# Side-chain recognition between a minibinder and a magnesium transporter

The target is a magnesium transporter from Acidobacteriota, or possibly one domain of it.

Target sequence: MPGHEAKEVRELLEFDPATAGGMMNTKFVFVSESATREEVLEWMRKQDQSFDQLDAIVLLDHKAQYSGVVPVVRILLAEPEERLAALKMEPLVSLAPDADGKEVFQLFDKYNLRTLTVVDQDNRPIGAIAVDDVVCHLLKR

Starting binder: QQREQTFVFTNEDEFLDAFEYFKDFFEELFDDDGDVYVYEFEDDDDDYYYYYEFVFYDYNDDYYYVVILYPYGNPKTNIYSIRIILTRNQ

Backbone model:
């Protein structure tokens, strides 16, 4: 029985490369939808990390559950006090970490996505897949 | 292997609710055979900073898993974050 708990902990970190979990980036940032445009930029300026490859920001509702995606360009063009919730793209699209890579490709194509959020059973974001990650996955075959 | 998640809030109640959720989640997940450590740091102004470290040893494979749960807030800017760092070590 000792290995039973190890399996549960391991599943938080280790994903099958052929699934959505295996395709997502290893570092993710999620931002409350109630944040203003200026607040999110202020937070980003203070971080010791690069955002050069960031196309969109994944949003959280008041329960820290996935609530949408905002393109960075919309954030740049918004008024300083505008809340991220008002800038969301529609429709909301997400999938589970064990979803097959084929489903990932289908969703990117169907909705013309640049960012696809991976969520757990409680609709909490655990990561995201950028279109660049999809290309890298195809090239590694 | 390491994964890192950062959750950013601009509402203290949302931040505190999320932190309590993650704390309870990891406490339950590591409950049977894991260890929980709380680390406090004091800066030059006597302010306290803390984080949680959850550790689980997998004796079958000689790995151990660490989850760092790090709440951080800046009351001056009212910007709060929770960093979750998940690591497998040997």

Every structure and every effect on binding described here comes from computation rather than experiment.

## The first strand and its neighbours

The first step combines Q1→K and R3→I, in the binder's first strand, with I79→N in its fifth. Predicted affinity decreases sharply. Originally, binder Q1 and R3 rest on target L13, R3 also reaches target F15, and I79 lies against target E42 and W43. The variant cannot be placed reliably, so the damage cannot be traced to one contact. The starting design remains the parent, the best design so far, on which the next changes are made.

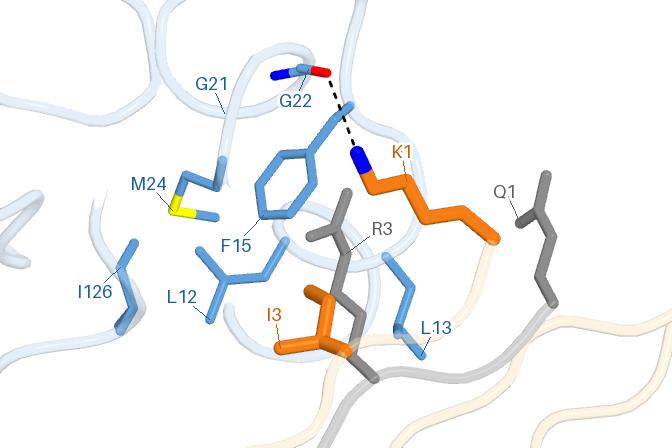
R3→I and Q1→K near target L13, F15 and M24, with old side chains in gray, new ones in orange and target residues in blue. These views use one predicted model apiece and draw its polar contacts as dashes; the text follows the consensus of the predictions, so the two can differ.

With T6→Y in the first strand and F22→Y in the helix, the modelled interface improves, and this variant becomes the parent. Binder position 6 keeps its backbone hydrogen bonds to target F28 and F30, while the ring extends its packing from target V29 and W43 to K27 and F51. Binder Y22 only grazes target R124. The wider packing may help, as may a new salt bridge from binder E4 to target K27, but neither change is tested alone.

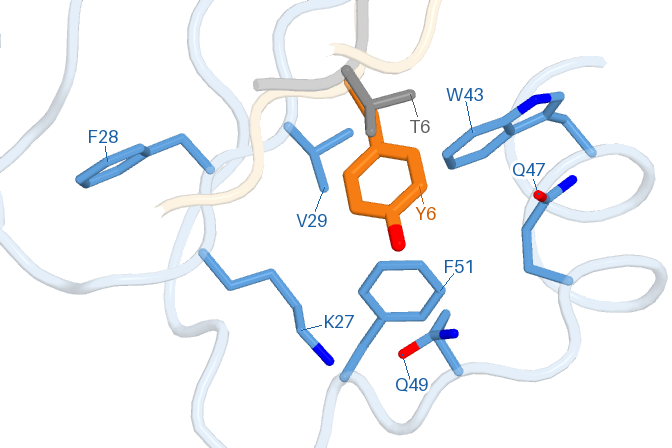
T6→Y among target K27, V29, W43 and F51.

Q5→I, F25→L and L86→I are together predicted to be neutral, and the parent stays. Binder position 5 trades a hydrogen bond to the backbone of target I126 for more nonpolar packing. In the helix, position 25 shifts from target L12 to E5, A6 and V9, while position 86, in the fifth strand, loses target L13. Gains and losses may simply cancel.

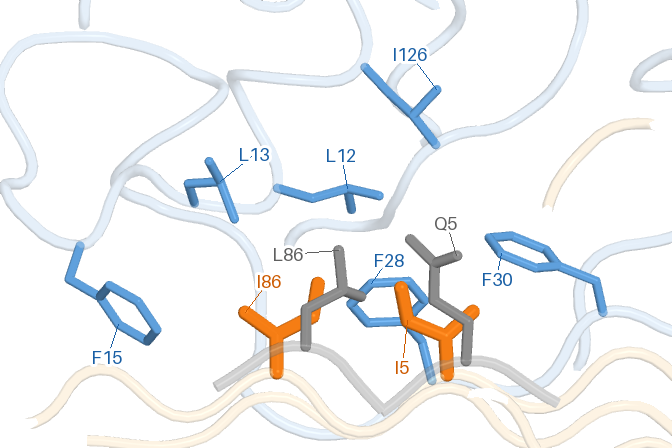
Q5→I and L86→I beside target L12, L13, F28 and F30.

The next step pairs V8→R in the first strand with A18→I and D31→K in the helix. The variant is expected to be a much weaker binder and has no dependable bound structure. In the parent, V8 pairs with the target backbone and nestles against target V31 and W43, whereas the other two positions make little or no contact. A long, charged side chain in that nonpolar site is a plausible cause.

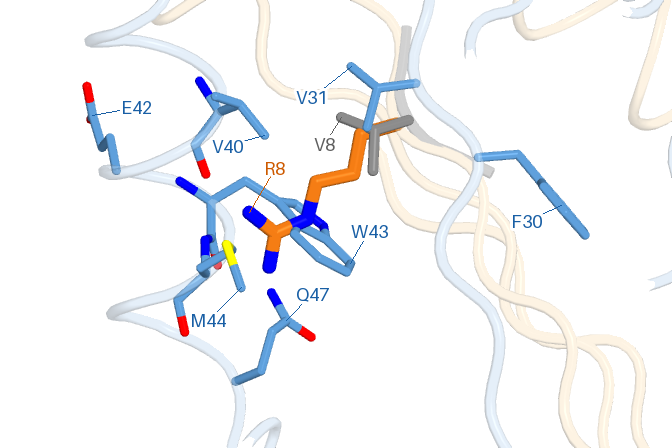
V8→R, overlaid on the parent's pose, near target V31 and W43.

Predicted affinity decreases with E4→R, F26→L and I79→R. Binder R4 retains the backbone pairing, but the reversed charge removes the salt bridge to target K27. Helix position 26 lets go of target L12. Binder R79 forms salt bridges with target E39 and E42 yet leaves W43, and these new ion pairs apparently fail to repay the losses.

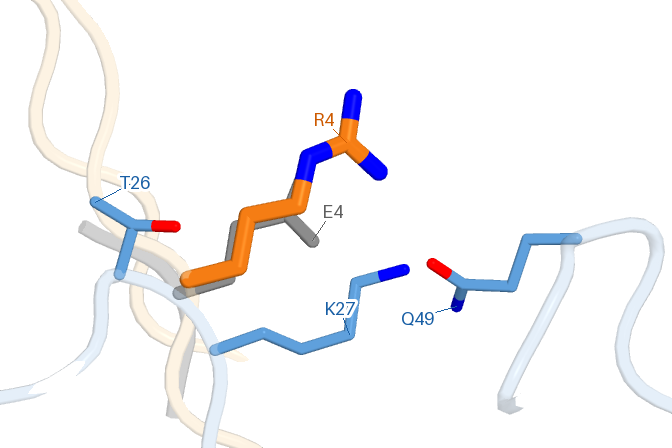
E4→R beside target T26, K27 and Q49.

## Around the target's N-terminal helix

F30→M in the helix and R88→I in the fifth strand are predicted to be deleterious. Binder F30 had covered target V9, while methionine merely brushes target E5. Binder I88 still touches target E14 and adds L13, but cannot replace arginine's salt bridge. Either loss could matter.

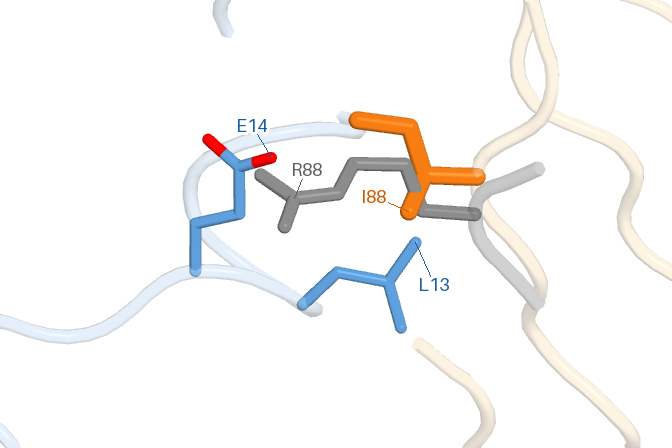
R88→I next to target L13 and E14.

On making Y21→N, D31→E and R88→G, the modelled interface deteriorates. Binder helix position 21 no longer lies against target R124, E31 scarcely reaches the target, and glycine gives up the salt bridge to target E14. Two setbacks now share the loss of that bridge, suggesting that it contributes.

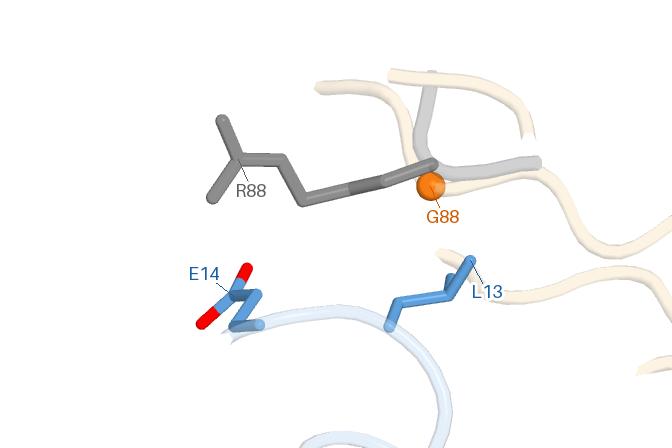
R88→G next to target L13 and E14.

Y6→F, V8→L and the fourth-strand change Y65→R bring a large decrease in predicted affinity. Binder F6 and L8 preserve the strand pairing and their contact with target W43. Binder Y65, however, had packed against target V9 and R10 and hydrogen-bonded to E14, and arginine touches only target L13. A positive charge may be unwelcome near target R10, although crowding by the larger leucine is also possible.

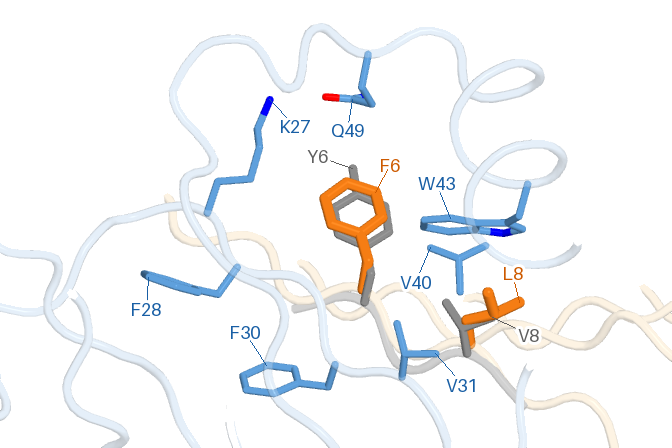
Y6→F and V8→L near target K27, V31, V40 and W43.

Three changes in the binder's helix, E14→R, Y21→F and L29→D, are predicted to be strongly deleterious. Binder R14 nearly loses target H62, and F21 drifts from target R124. Binder L29 had covered target E8, V9 and L12, whereas aspartate abandons that packing and brings its negative charge close to target E8. Repulsion and lost hydrophobic contact probably both contribute.

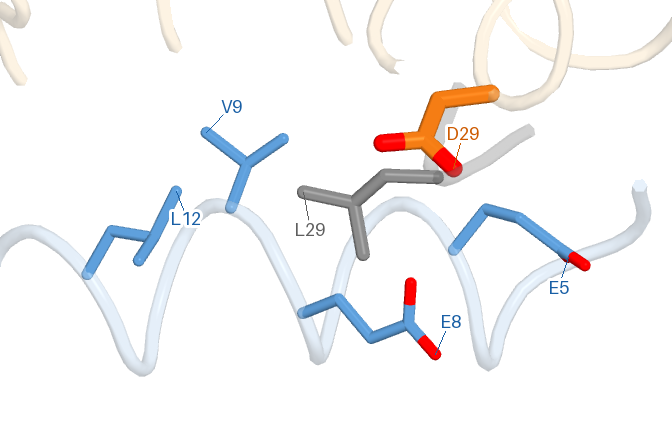
L29→D facing target E5, E8, V9 and L12.

A variant carrying D58→E, Y65→W and I79→K is expected to be a weaker binder. Position 58, in the binder's third strand, keeps its salt bridge to target R10, but W65 loses target V9 and the hydrogen bond to target E14. Binder K79 pairs with target E42 while leaving W43 and approaching the like-charged K46. As with arginine, a charge here seems a poor exchange for isoleucine's packing.

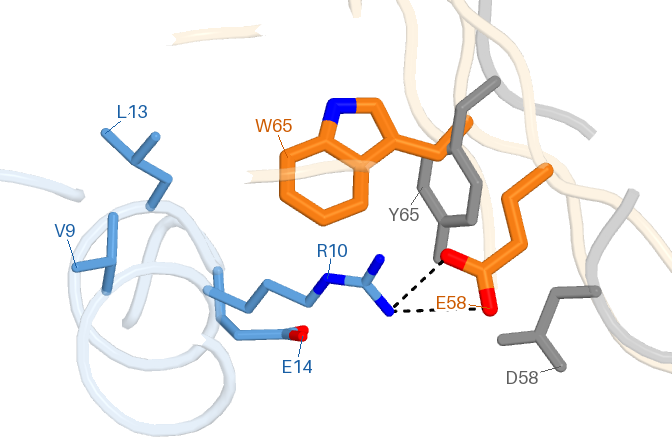
Y65→W and D58→E near target V9, R10, L13 and E14.

## The loops and the rim

Predicted affinity increases with T10→V, F26→Y and D32→K, and all three pass into the new parent. In the loop after the first strand, binder V10 adds target S34 to its contacts with A35 and E39. In another loop, binder K32 makes a backbone hydrogen bond to target E5, while Y26 loses steady contact with target L12 in this model. Extra packing and a charge better suited to the acidic target helix are reasonable explanations, though their shares are unknown.

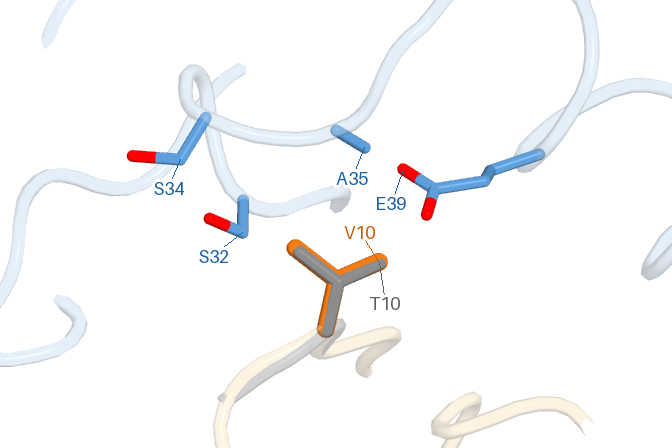
T10→V beside target S34, A35 and E39.

Y6→F, F30→M and P71→G leave the modelled interface about as good as before, and are not kept. Binder F6 still covers target K27, V29 and W43, so the hydroxyl appears dispensable. Position 71, in the fourth strand, makes no lasting contact either way. Binder M30 again releases target V9, which hints that R88→I was the costlier half of the earlier pair.

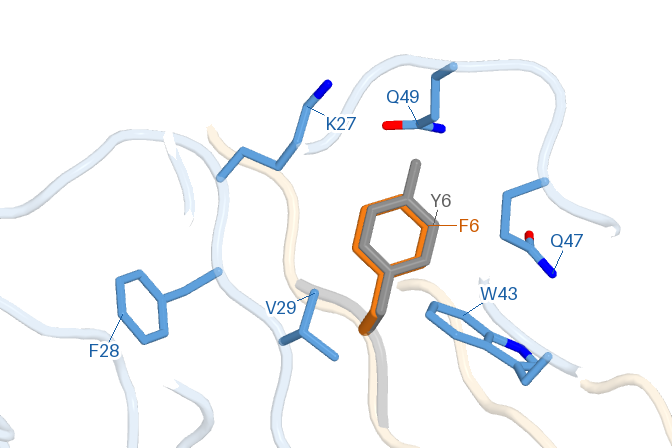
Y6→F among target K27, V29, W43 and Q49.

Y21→R and the loop change D33→N are predicted to be neutral, so the parent stands. Binder R21 loses a hydrogen bond to target D122 and lies against target R124 despite their like charges. Binder N33 removes a repulsion with target E5, perhaps offsetting that cost.

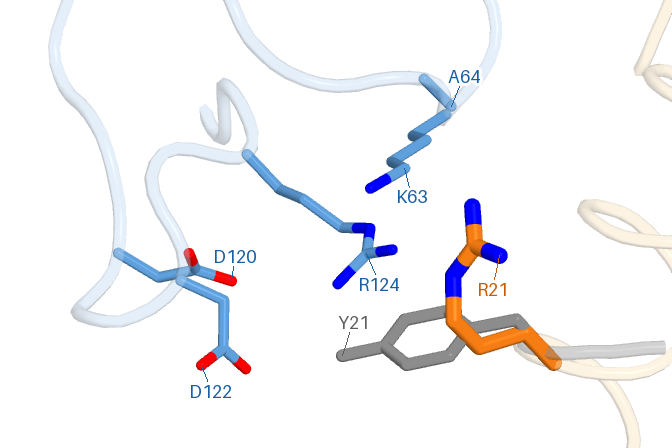
Y21→R near target D120, D122 and R124.

## The paired strands and the flanking patches

With Q5→N, F7→Y and V in place of binder L86 (L86→V), the modelled interface improves, and the variant becomes the parent. The shorter amide of binder N5 keeps the hydrogen bond to the backbone of target I126 and adds one to that of F28. Binder Y7 lies on target F30 and L60 and bonds to the backbone of P125, while V86 retains target L13. Polar groups that satisfy the target's backbone without sacrificing packing probably account for the gain.

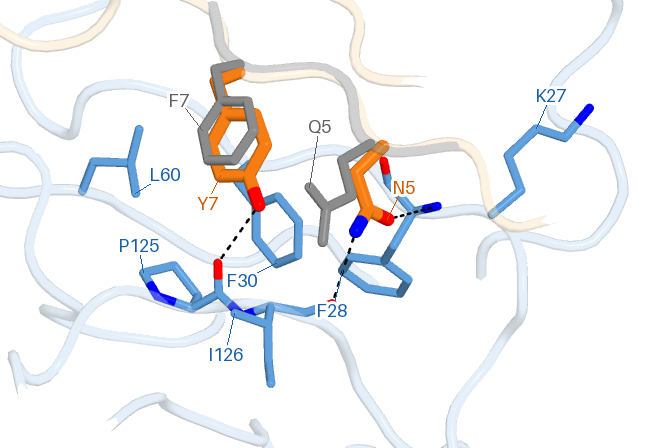
Q5→N and F7→Y near target F28, F30, L60, P125 and I126.

V8→S, L29→V and R83→H make predicted affinity decrease steeply. Binder S8 keeps the strand pairing and even hydrogen-bonds to target W43, but offers less nonpolar surface. Binder V29 moves off target E8 and V9 toward L13, and fifth-strand position 83 loses a faint contact with target Q49. Poorer hydrophobic burial is a likely factor, though the contacts alone do not explain so large a drop.

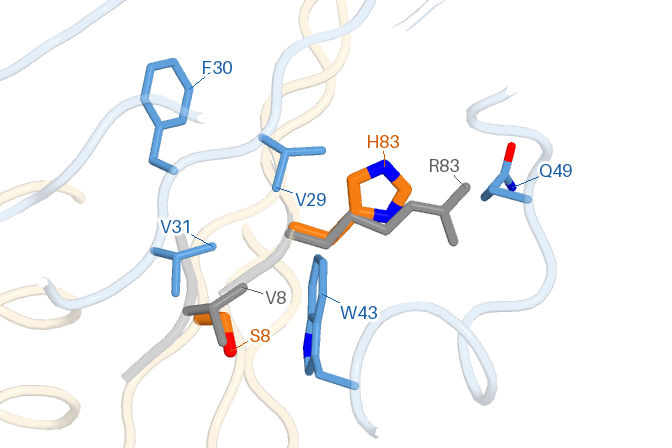
V8→S and R83→H near target V31, W43 and Q49.

After F30→A, D31→R and D33→I, predicted affinity is essentially unchanged, and the parent is retained. Alanine gives up the ring's contacts with target V9 and L12, and binder R31 makes none. Binder I33 replaces a repulsion at target E5 with packing on E5 and V9, so one hydrophobic residue may be standing in for another.

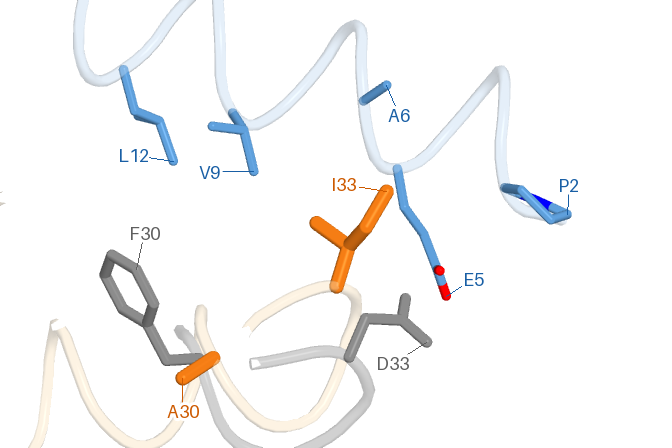
D33→I and F30→A facing target E5, V9 and L12.

The pair Y6→T and L29→M is predicted to be neutral and is not adopted. Binder M29 covers target E8, V9 and L12, just as leucine does. Binder T6 keeps the backbone pairing and target W43 but loses the ring's other contacts. That this costs so little cautions against crediting the earlier gain to Y6 alone.

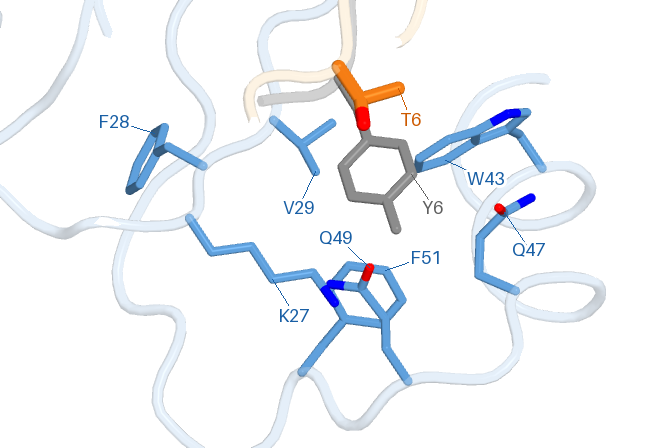
Y6→T among target K27, V29, W43 and F51.

With Q2→T, F9→L and V86→R, the design is expected to be a far weaker binder, and no trustworthy complex emerges. In the parent's first strand, Q2 hardly meets the target, while F9 rests on target L60 and A64. Binder V86 sits against target L13. Losing the ring or forcing a charge against that leucine could each be responsible.

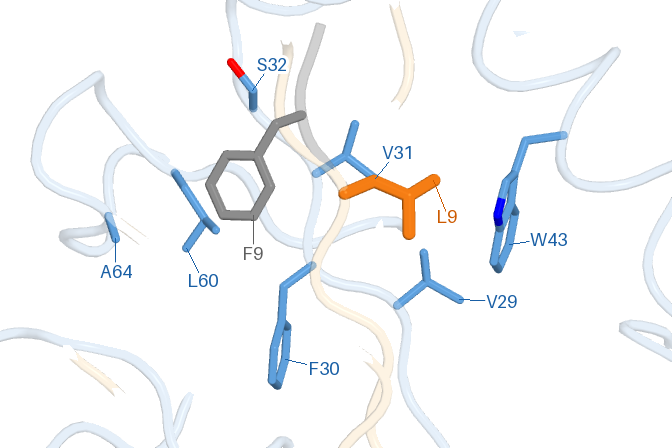
F9→L near target F30, L60 and A64.

## What the target asks of a binder

The best design overall carries Q5→N, T6→Y, F7→Y, T10→V, F22→Y, F26→Y, D32→K and L86→V, and is expected to be a much stronger binder than the starting design.

Final binder: QQRENYYVFVNEDEFLDAFEYYKDFYEELFDKDGDVYVYEFEDDDDDYYYYYEFVFYDYNDDYYYVVILYPYGNPKTNIYSIRIIVTRNQ

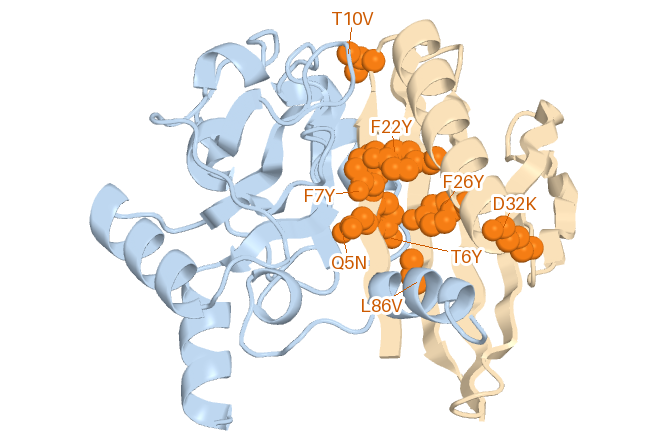
The final complex, with the target in pale blue, the binder in pale orange and side chains that differ from the start as orange spheres.

The predictions favor a binder strand whose positions 4, 6 and 8 pair with the target backbone from T26 to S32. Along it, they favor valine at 8 against target V31 and W43, nonpolar residues at 9 and 10, and asparagine at 5 and tyrosine at 7 to reach the target's backbone. An aromatic ring at 6 gives the broadest contact, although threonine can serve.

On the flanks, the models prefer leucine or methionine at binder position 29, tyrosine at 65 and an aliphatic residue at 86 to cover target V9, L12 and L13, with isoleucine at 79 against target W43. Binder D58 and R88 supply matching charges for target R10 and E14.

The predictions disfavor charged or small polar residues at the binder's packing positions 8, 29, 65, 79 and 86, and the removal of R88. Because every step combines changes, each of these preferences remains an inference.